# Side-chain replacements in a nanobody against a Pontibacter protein

The target was a cyclic nucleotide-binding domain-containing protein from Pontibacter.

Target sequence: MSVRDFIKRGMIEGESETLDRGSCIFRQGEEVSFFYLVTQGRVALTDYTTGKDEQAVAPPDYLLGITDLLHDTYSFTAYTLEHTELIRIKREAIKKALHENPMLRLYLLKMMSWEASLTNTAFE

Starting nanobody (both chains numbered sequentially): DVQLQASGGGSVQAGGSLRLSCVASQNLYSVVIVGWYRQVPGSQRERVALIPPDETIYAGSVEGRFTISRDNAKNSIYLQMNNLKPEDSAVYYCRARGYDDYWGQGTQVTVSS

Predicted structure:
Amino acid sequence: MSVRDFIKRGMIEGESETLDRGSCIFRQGEEVSFFYLVTQGRVALTDYTTGKDEQAVAPPDYLLGITDLLHDTYSFTAYTLEHTELIRIKREAIKKALHENPMLRLYLLKMMSWEASLTNTAFE
Amino acid sequence: DVQLQASGGGSVQAGGSLRLSCVASQNLYSVVIVGWYRQVPGSQRERVALIPPDETIYAGSVEGRFTISRDNAKNSIYLQMNNLKPEDSAVYYCRARGYDDYWGQGTQVTVSS
Repeated sequence: MSVRDFIKRGMIEGESETLDRGSCIFRQGEEVSFFYLVTQGRVALTDYTTGKDEQAVAPPDYLLGITDLLHDTYSFTAYTLEHTELIRIKREAIKKALHENPMLRLYLLKMMSWEASLTNTAFE
Repeated sequence: DVQLQASGGGSVQAGGSLRLSCVASQNLYSVVIVGWYRQVPGSQRERVALIPPDETIYAGSVEGRFTISRDNAKNSIYLQMNNLKPEDSAVYYCRARGYDDYWGQGTQVTVSS
């Protein structure tokens, strides 16, 4: 059961957003207040503190910012690469859902593993 | 399909300057992020300079010495490299990213001490 499924069932509240190409969703170093479910479009995630190339095009249903769930600030800057549709979810709504549902914890662990792979993958 | 042609590399003594150019086969209006990267054989490619929509980012090792710019009217991306050092020697690649992700073929920069 995914974050999208929880939203459809009314178990997680989220607010729809639409952004044009080249929009900033959040910046590295900003306070983590929201996570963003990508429902349509493509997003680049960049860590400006490393000299390595990061190419992150969030897959469908990826929860942007989730690897910073326990951090104070975002570790990446997120830009839209095209017209993008998002659902904005408060940090506390995700924490509550994780506390209440073990299967959501497994789903989010899979997302964290994917994002960690992006930050460590050699370009090419 | 967009093709990027990188040029302007060459050999120069330490302290010298080079200007890299990257010309696209089509306009770059839909391109969101442009950049220059470099790679030394046996190492991972590293980011040198990047222009996301509302900022410009440099690697710490080149800040103050290199300047990236973008000229959409000429379908071009530039890297002005001043006060070059031997450690700047590498193949330099331009990149244009939007809906698709495009790379230039690379241009060699060699800095002699």

All structures and binding outcomes described here came from computational prediction, and none was measured.

## 1. Y29S/E55D

In the binder's CDR1, Tyr29 grazed target Arg21. Glu55, in CDR2, formed a salt bridge with target Arg27 and hydrogen bonds to Tyr48 and Tyr79. The mutant came out ahead in the prediction and became the parent sequence. Ser29 still grazed Arg21, while the shorter Asp55 kept only the packing against Tyr48. The contacts did not explain the gain.

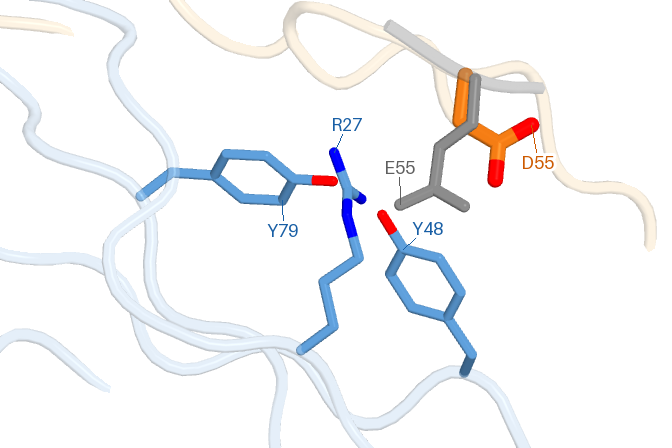
E55D beside target Arg27, Tyr48 and Tyr79, with the old side chain gray, the new one orange and target residues blue. Only one of the repeated predictions is pictured each time, with dashes for its possible hydrogen bonds; only those that persist from model to model count as bonds in the text.

## 2. T56I/R97W

Binder Thr56, in CDR2, had no steady contact, whereas Arg97, in CDR3, packed against target Gln55 and hydrogen-bonded to it. Replacing both was predicted to be strongly deleterious, and the parent sequence stood. No reliable pose emerged, so neither replacement could be singled out.

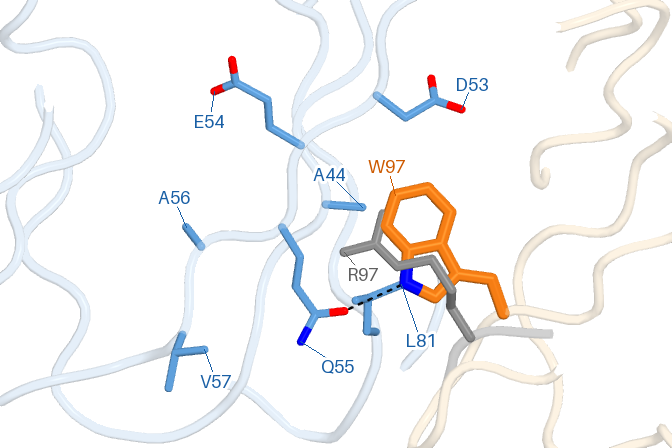
R97W with target Asp53, Gln55, Val57 and Leu81.

## 3. S29H/I33P

Both binder positions lay in CDR1, with Ser29 brushing target Arg21 and Ile33 lightly touching Ala44, Thr46, Tyr79 and Leu81. This mutant fell far behind in the prediction and was dropped. It could not be placed confidently. Proline restricts the backbone and removes an amide hydrogen, which may have distorted the loop, though histidine could also have contributed.

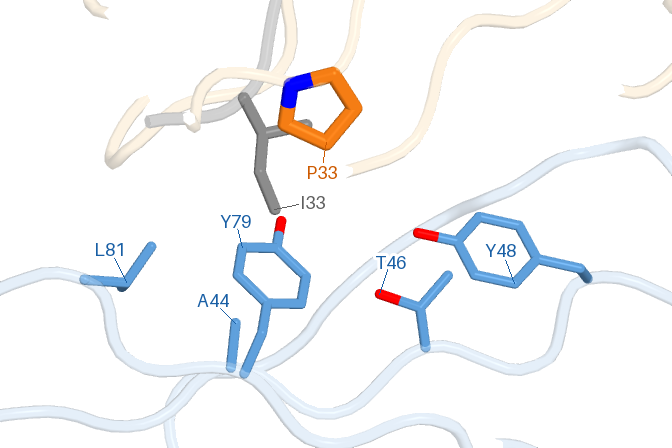
I33P near target Ala44, Thr46, Tyr79 and Leu81.

## 4. S30G/D54Y

Ser30 of CDR1 only skimmed target Arg21. Binder Asp54, in CDR2, held a salt bridge with target Arg27 and a hydrogen bond to Tyr79. The pair was predicted to be deleterious and was not kept. Gly30 still skimmed Arg21, but Tyr54 merely packed against Arg27, and the pose shifted. Losing the charge pair seemed the likelier cost.

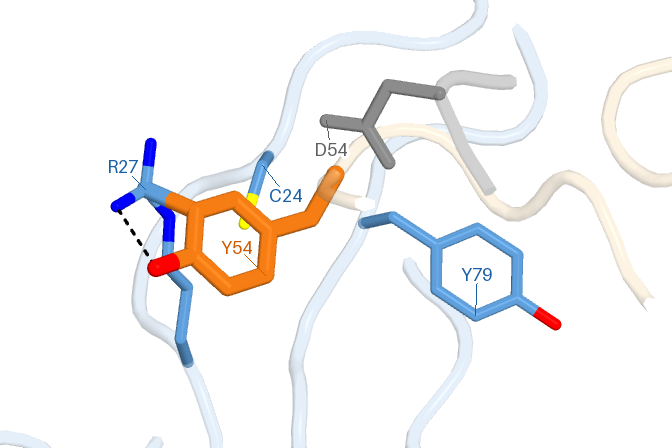
D54Y with target Cys24, Arg27 and Tyr79.

## 5. L50I/R97W

Binder Leu50, in CDR2, made glancing contact with target Thr46 and Gln55, and Arg97 was hydrogen-bonded to that same glutamine. The prediction put this mutant ahead, making it the new parent sequence.

In a shifted pose, binder Ile50 and Pro52 packed against target Tyr48, and Val32 against Tyr79. Trp97 only brushed target Asp53, Gln55 and Tyr79. Better nonpolar packing on the tyrosines may have supplied the gain. Since R97W also appeared in mutant 2, that loss probably reflected T56I or a dependence of the tryptophan on Ile50.

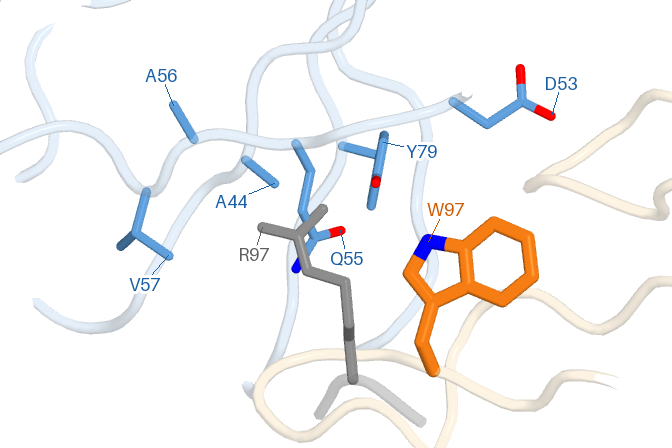
R97W among target Asp53, Gln55 and Tyr79.

## 6. P52F/Y99I

Pro52 of CDR2 rested on target Tyr48, and Tyr99 of CDR3 on target Arg42 and Val57. The parent sequence stayed, as these replacements were predicted to be highly deleterious. Phe52 reached target Thr46, Tyr48 and Tyr79, but binder Val32 and Ile33 lost their packing on Tyr79, and Ile99 made only faint contacts. The large ring may have crowded CDR1 away.

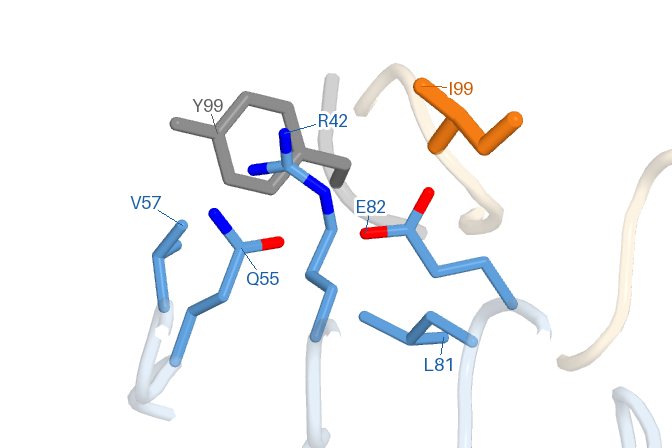
Y99I near target Arg42, Val57, Leu81 and Glu82.

## 7. I33L/R95W

Binder Ile33 now packed against target Tyr79, while Arg95, in CDR3, lay at the edge of target Lys52 and Asp53. The mutant came out far behind in the prediction and was discarded. Its pose was uncertain. A bulky, uncharged indole may have suited that charged patch poorly, but the leucine's effect could not be separated.

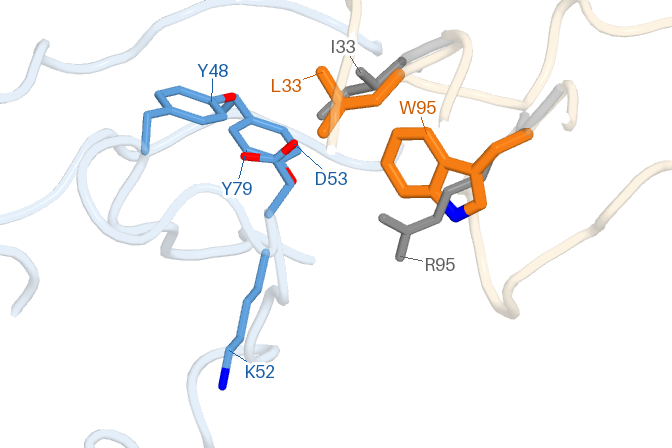
I33L/R95W overlaid on the parent's pose, with target Tyr48, Lys52, Asp53 and Tyr79.

## 8. S30G/Y99R

Binder Ser30 was still just touching target Arg21, and Tyr99 lay against target Arg42 and Val57. Together the replacements were predicted to be roughly neutral, so the parent sequence was retained. Arg99 gained a salt bridge with target Glu82 but sat close to the like-charged Arg42, and these effects perhaps cancelled. Gly30 kept its light contact and appeared tolerable, which pointed further toward D54Y as the cost in mutant 4.

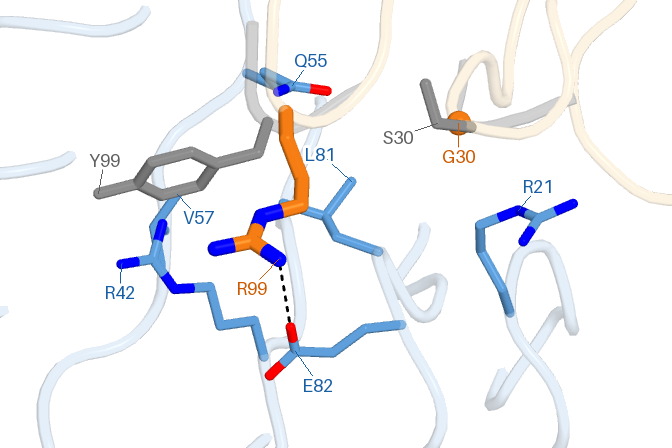
S30G/Y99R with target Arg21, Arg42, Val57 and Glu82.

## 9. S29N/I50S

Binder Ser29 made a backbone hydrogen bond to target Arg21, and Ile50 packed on target Tyr48. A large deleterious effect was predicted, and the mutant was set aside. Asn29 preserved the backbone bond, whereas Ser50 had no steady contact. The likely cost was removing a hydrophobic partner from the tyrosine ring.

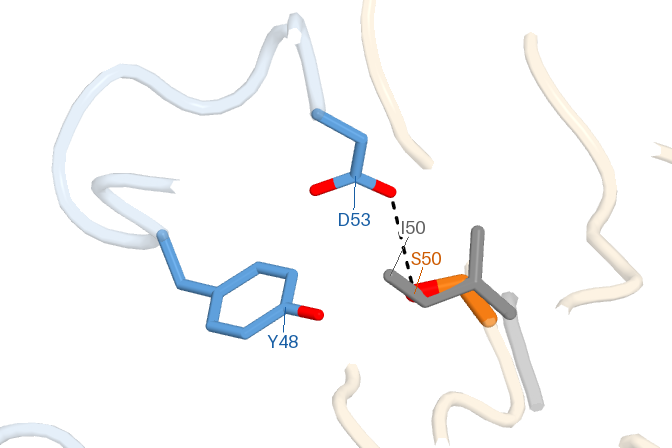
I50S with target Tyr48 and Asp53.

## 10. S30M/P52L

Here the binder gave up Ser30, at the fringe of target Arg21, and Pro52, which sat against target Tyr48. In the prediction the mutant finished far behind the parent sequence, which remained in place.

Both new residues gained contact, Met30 with Arg21 and Leu52 with target Tyr79 as well as Tyr48. However, the pose moved, pulling binder Val32 and Ile33 off Tyr79 and Ile50 off Tyr48. As with phenylalanine, extra bulk at position 52 seemed to displace its neighbors.

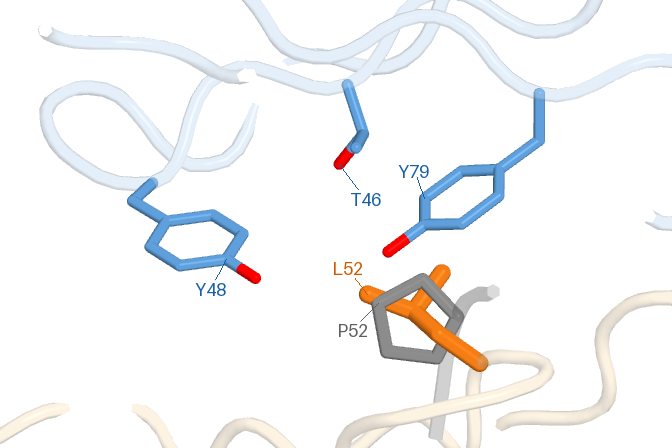
P52L with target Thr46, Tyr48 and Tyr79.

## 11. I50M/W97E

Binder Ile50 leaned on target Tyr48, and Trp97 lightly touched target Asp53, Gln55 and Tyr79. This combination was predicted to be severely deleterious and went no further. No trustworthy pose was found. Glutamate may have been repelled by Asp53, or flexible methionine may have packed less well than branched isoleucine.

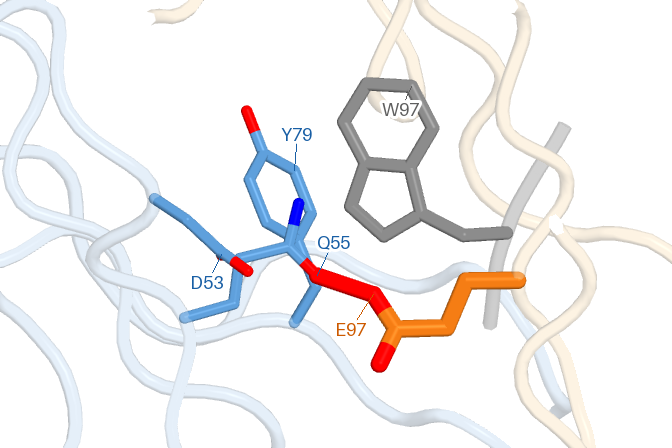
W97E near target Asp53, Gln55 and Tyr79.

## 12. P52K/Y99Q

These replacements removed binder Pro52 from target Tyr48 and Tyr99 from target Arg42 and Val57. The mutant trailed far behind in the prediction, leaving the parent sequence unchanged. Gln99 packed only on Arg42. Lys52 packed on Tyr48 and Tyr79 and hydrogen-bonded to the latter, yet binder Val32 again lost Tyr79. That recurring loss suggested that position 52 needed to stay compact, although proline was never replaced alone.

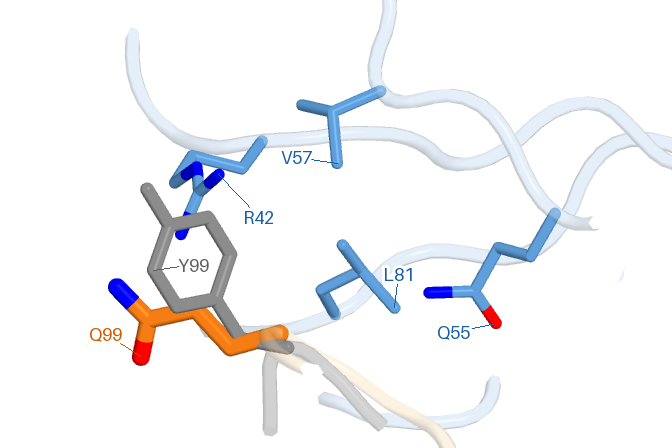
Y99Q with target Arg42, Gln55, Val57 and Leu81.

## 13. S30N/P53G

Binder Ser30 had only its marginal contact with target Arg21, while Pro53, in CDR2, nestled against target Gly22, Cys24 and Tyr79. Their replacement was predicted to be strongly deleterious and was not adopted. The binding pose could not be assigned with confidence. Glycine would remove both the ring's packing surface and its backbone rigidity, making it the more plausible cause.

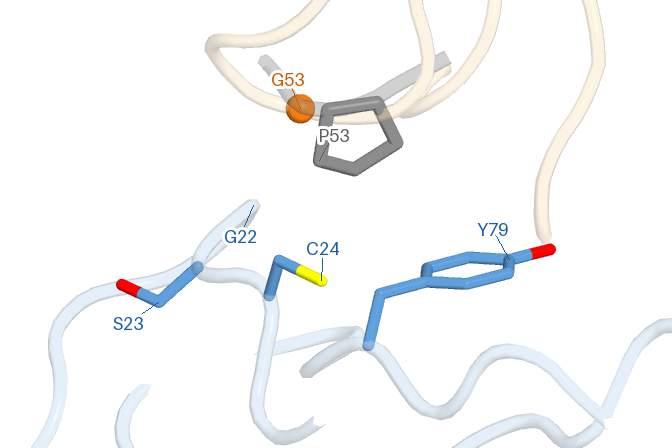
P53G with target Gly22, Ser23, Cys24 and Tyr79.

## 14. I33S/Y99V

Binder Ile33 packed on target Tyr79, and Tyr99 on target Arg42 and Val57. The exchange was predicted to be beneficial, and both replacements entered the parent sequence.

Ser33 had no steady contact, and Val99 kept only Arg42. Elsewhere, binder Asp54 packed against target Cys24, and Asp55 formed a salt bridge with target Arg27. Smaller side chains may have let CDR2 settle better, but the same contacts appeared in the neutral mutant 8, so they could not fully explain the gain.

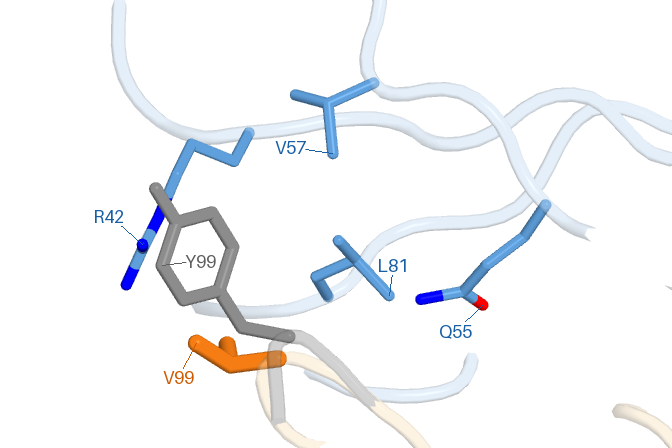
Y99V with target Arg42, Gln55, Val57 and Leu81.

## 15. R95H/V99Q

In CDR3, Arg95 hydrogen-bonded to the backbone of target Asp53, and Val99 packed against target Arg42. The prediction left this mutant far behind, and the parent sequence was kept. There was no dependable pose to inspect. Histidine, shorter and mostly uncharged, may have failed to reach Asp53, though Gln99 had also been present in the unfavorable mutant 12.

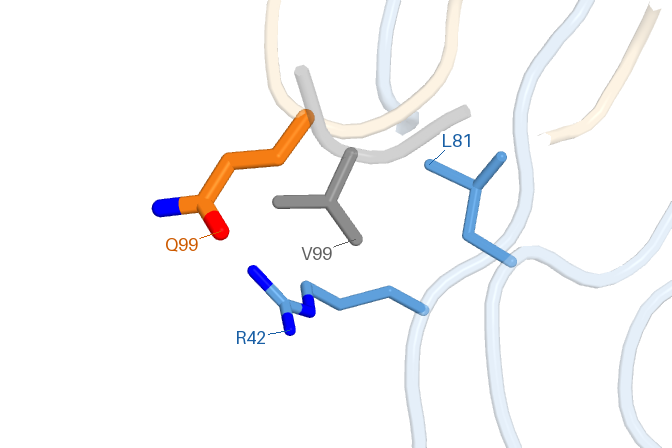
V99Q overlaid on the parent's pose, with target Arg42 and Leu81.

## 16. V32L/D54E

Val32 of CDR1 packed among target Arg21, Gly22, Tyr79 and Leu81. Binder Asp54 contacted target Cys24, hydrogen-bonding to its backbone, and made a backbone hydrogen bond to Arg27. Lengthening both side chains was predicted to be deleterious, so neither change was carried forward. Leu32 kept the same partners, and Glu54 held Cys24 but lost the bond to Arg27. That loss, or crowding around the leucine, may have been responsible.

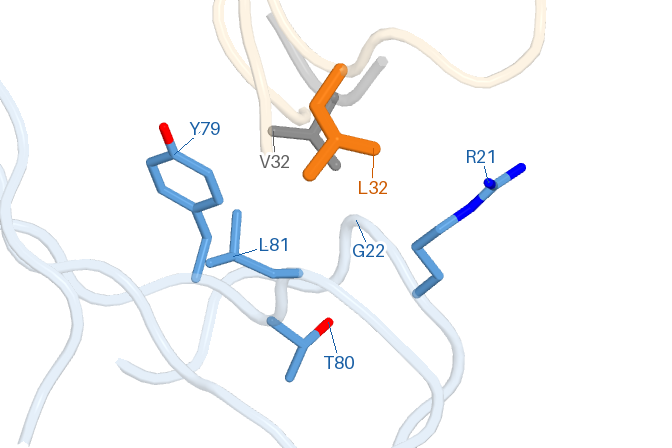
V32L among target Arg21, Gly22, Tyr79 and Leu81.

## What the target wanted from a binder

The best design was mutant 14, carrying Y29S/I33S/L50I/E55D/R97W/Y99V. It came out far ahead of the starting nanobody in the prediction, with a confidently modelled interface.

Final sequence: DVQLQASGGGSVQAGGSLRLSCVASQNLSSVVSVGWYRQVPGSQRERVAIIPPDDTIYAGSVEGRFTISRDNAKNSIYLQMNNLKPEDSAVYYCRAWGVDDYWGQGTQVTVSS

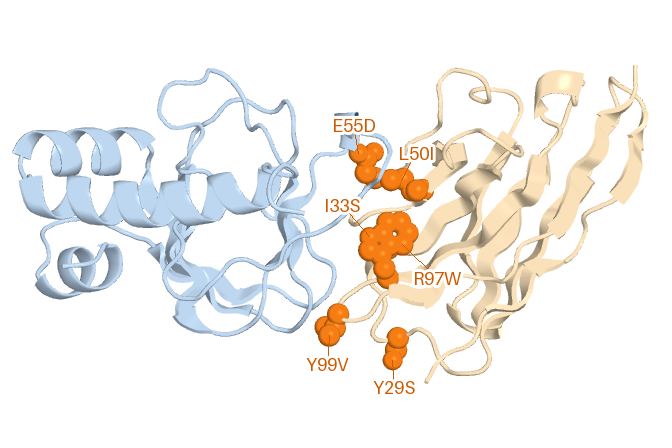
The final complex, with the target pale blue, the binder pale orange and side chains differing from the start as orange spheres.

The predictions favored compact nonpolar side chains around the target's tyrosines. Binder Ile50, Pro52 and Ile57 covered Tyr48, while Val32 and Pro53 packed on Tyr79 and Gly22.

Around that core, they favored complementary charge. Short acidic residues at binder positions 54 and 55 engaged target Cys24 and Arg27. Target Asp53 took a salt bridge from framework Arg47 and hydrogen bonds from binder Tyr37 and Arg95. At the edges, binder Trp97 and Gly98 met target Gln55, Val99 rested on Arg42, and serine sufficed at positions 29 and 33.

The predictions argued against enlarging binder positions 32, 52 or 54, removing Pro53 or Arg95, and placing serine at 50, proline at 33 or an acid at 97. Every replacement was made as part of a pair, so these preferences remained inferences. Added contacts at one position were a poor guide when its neighbors lost their packing on the tyrosines.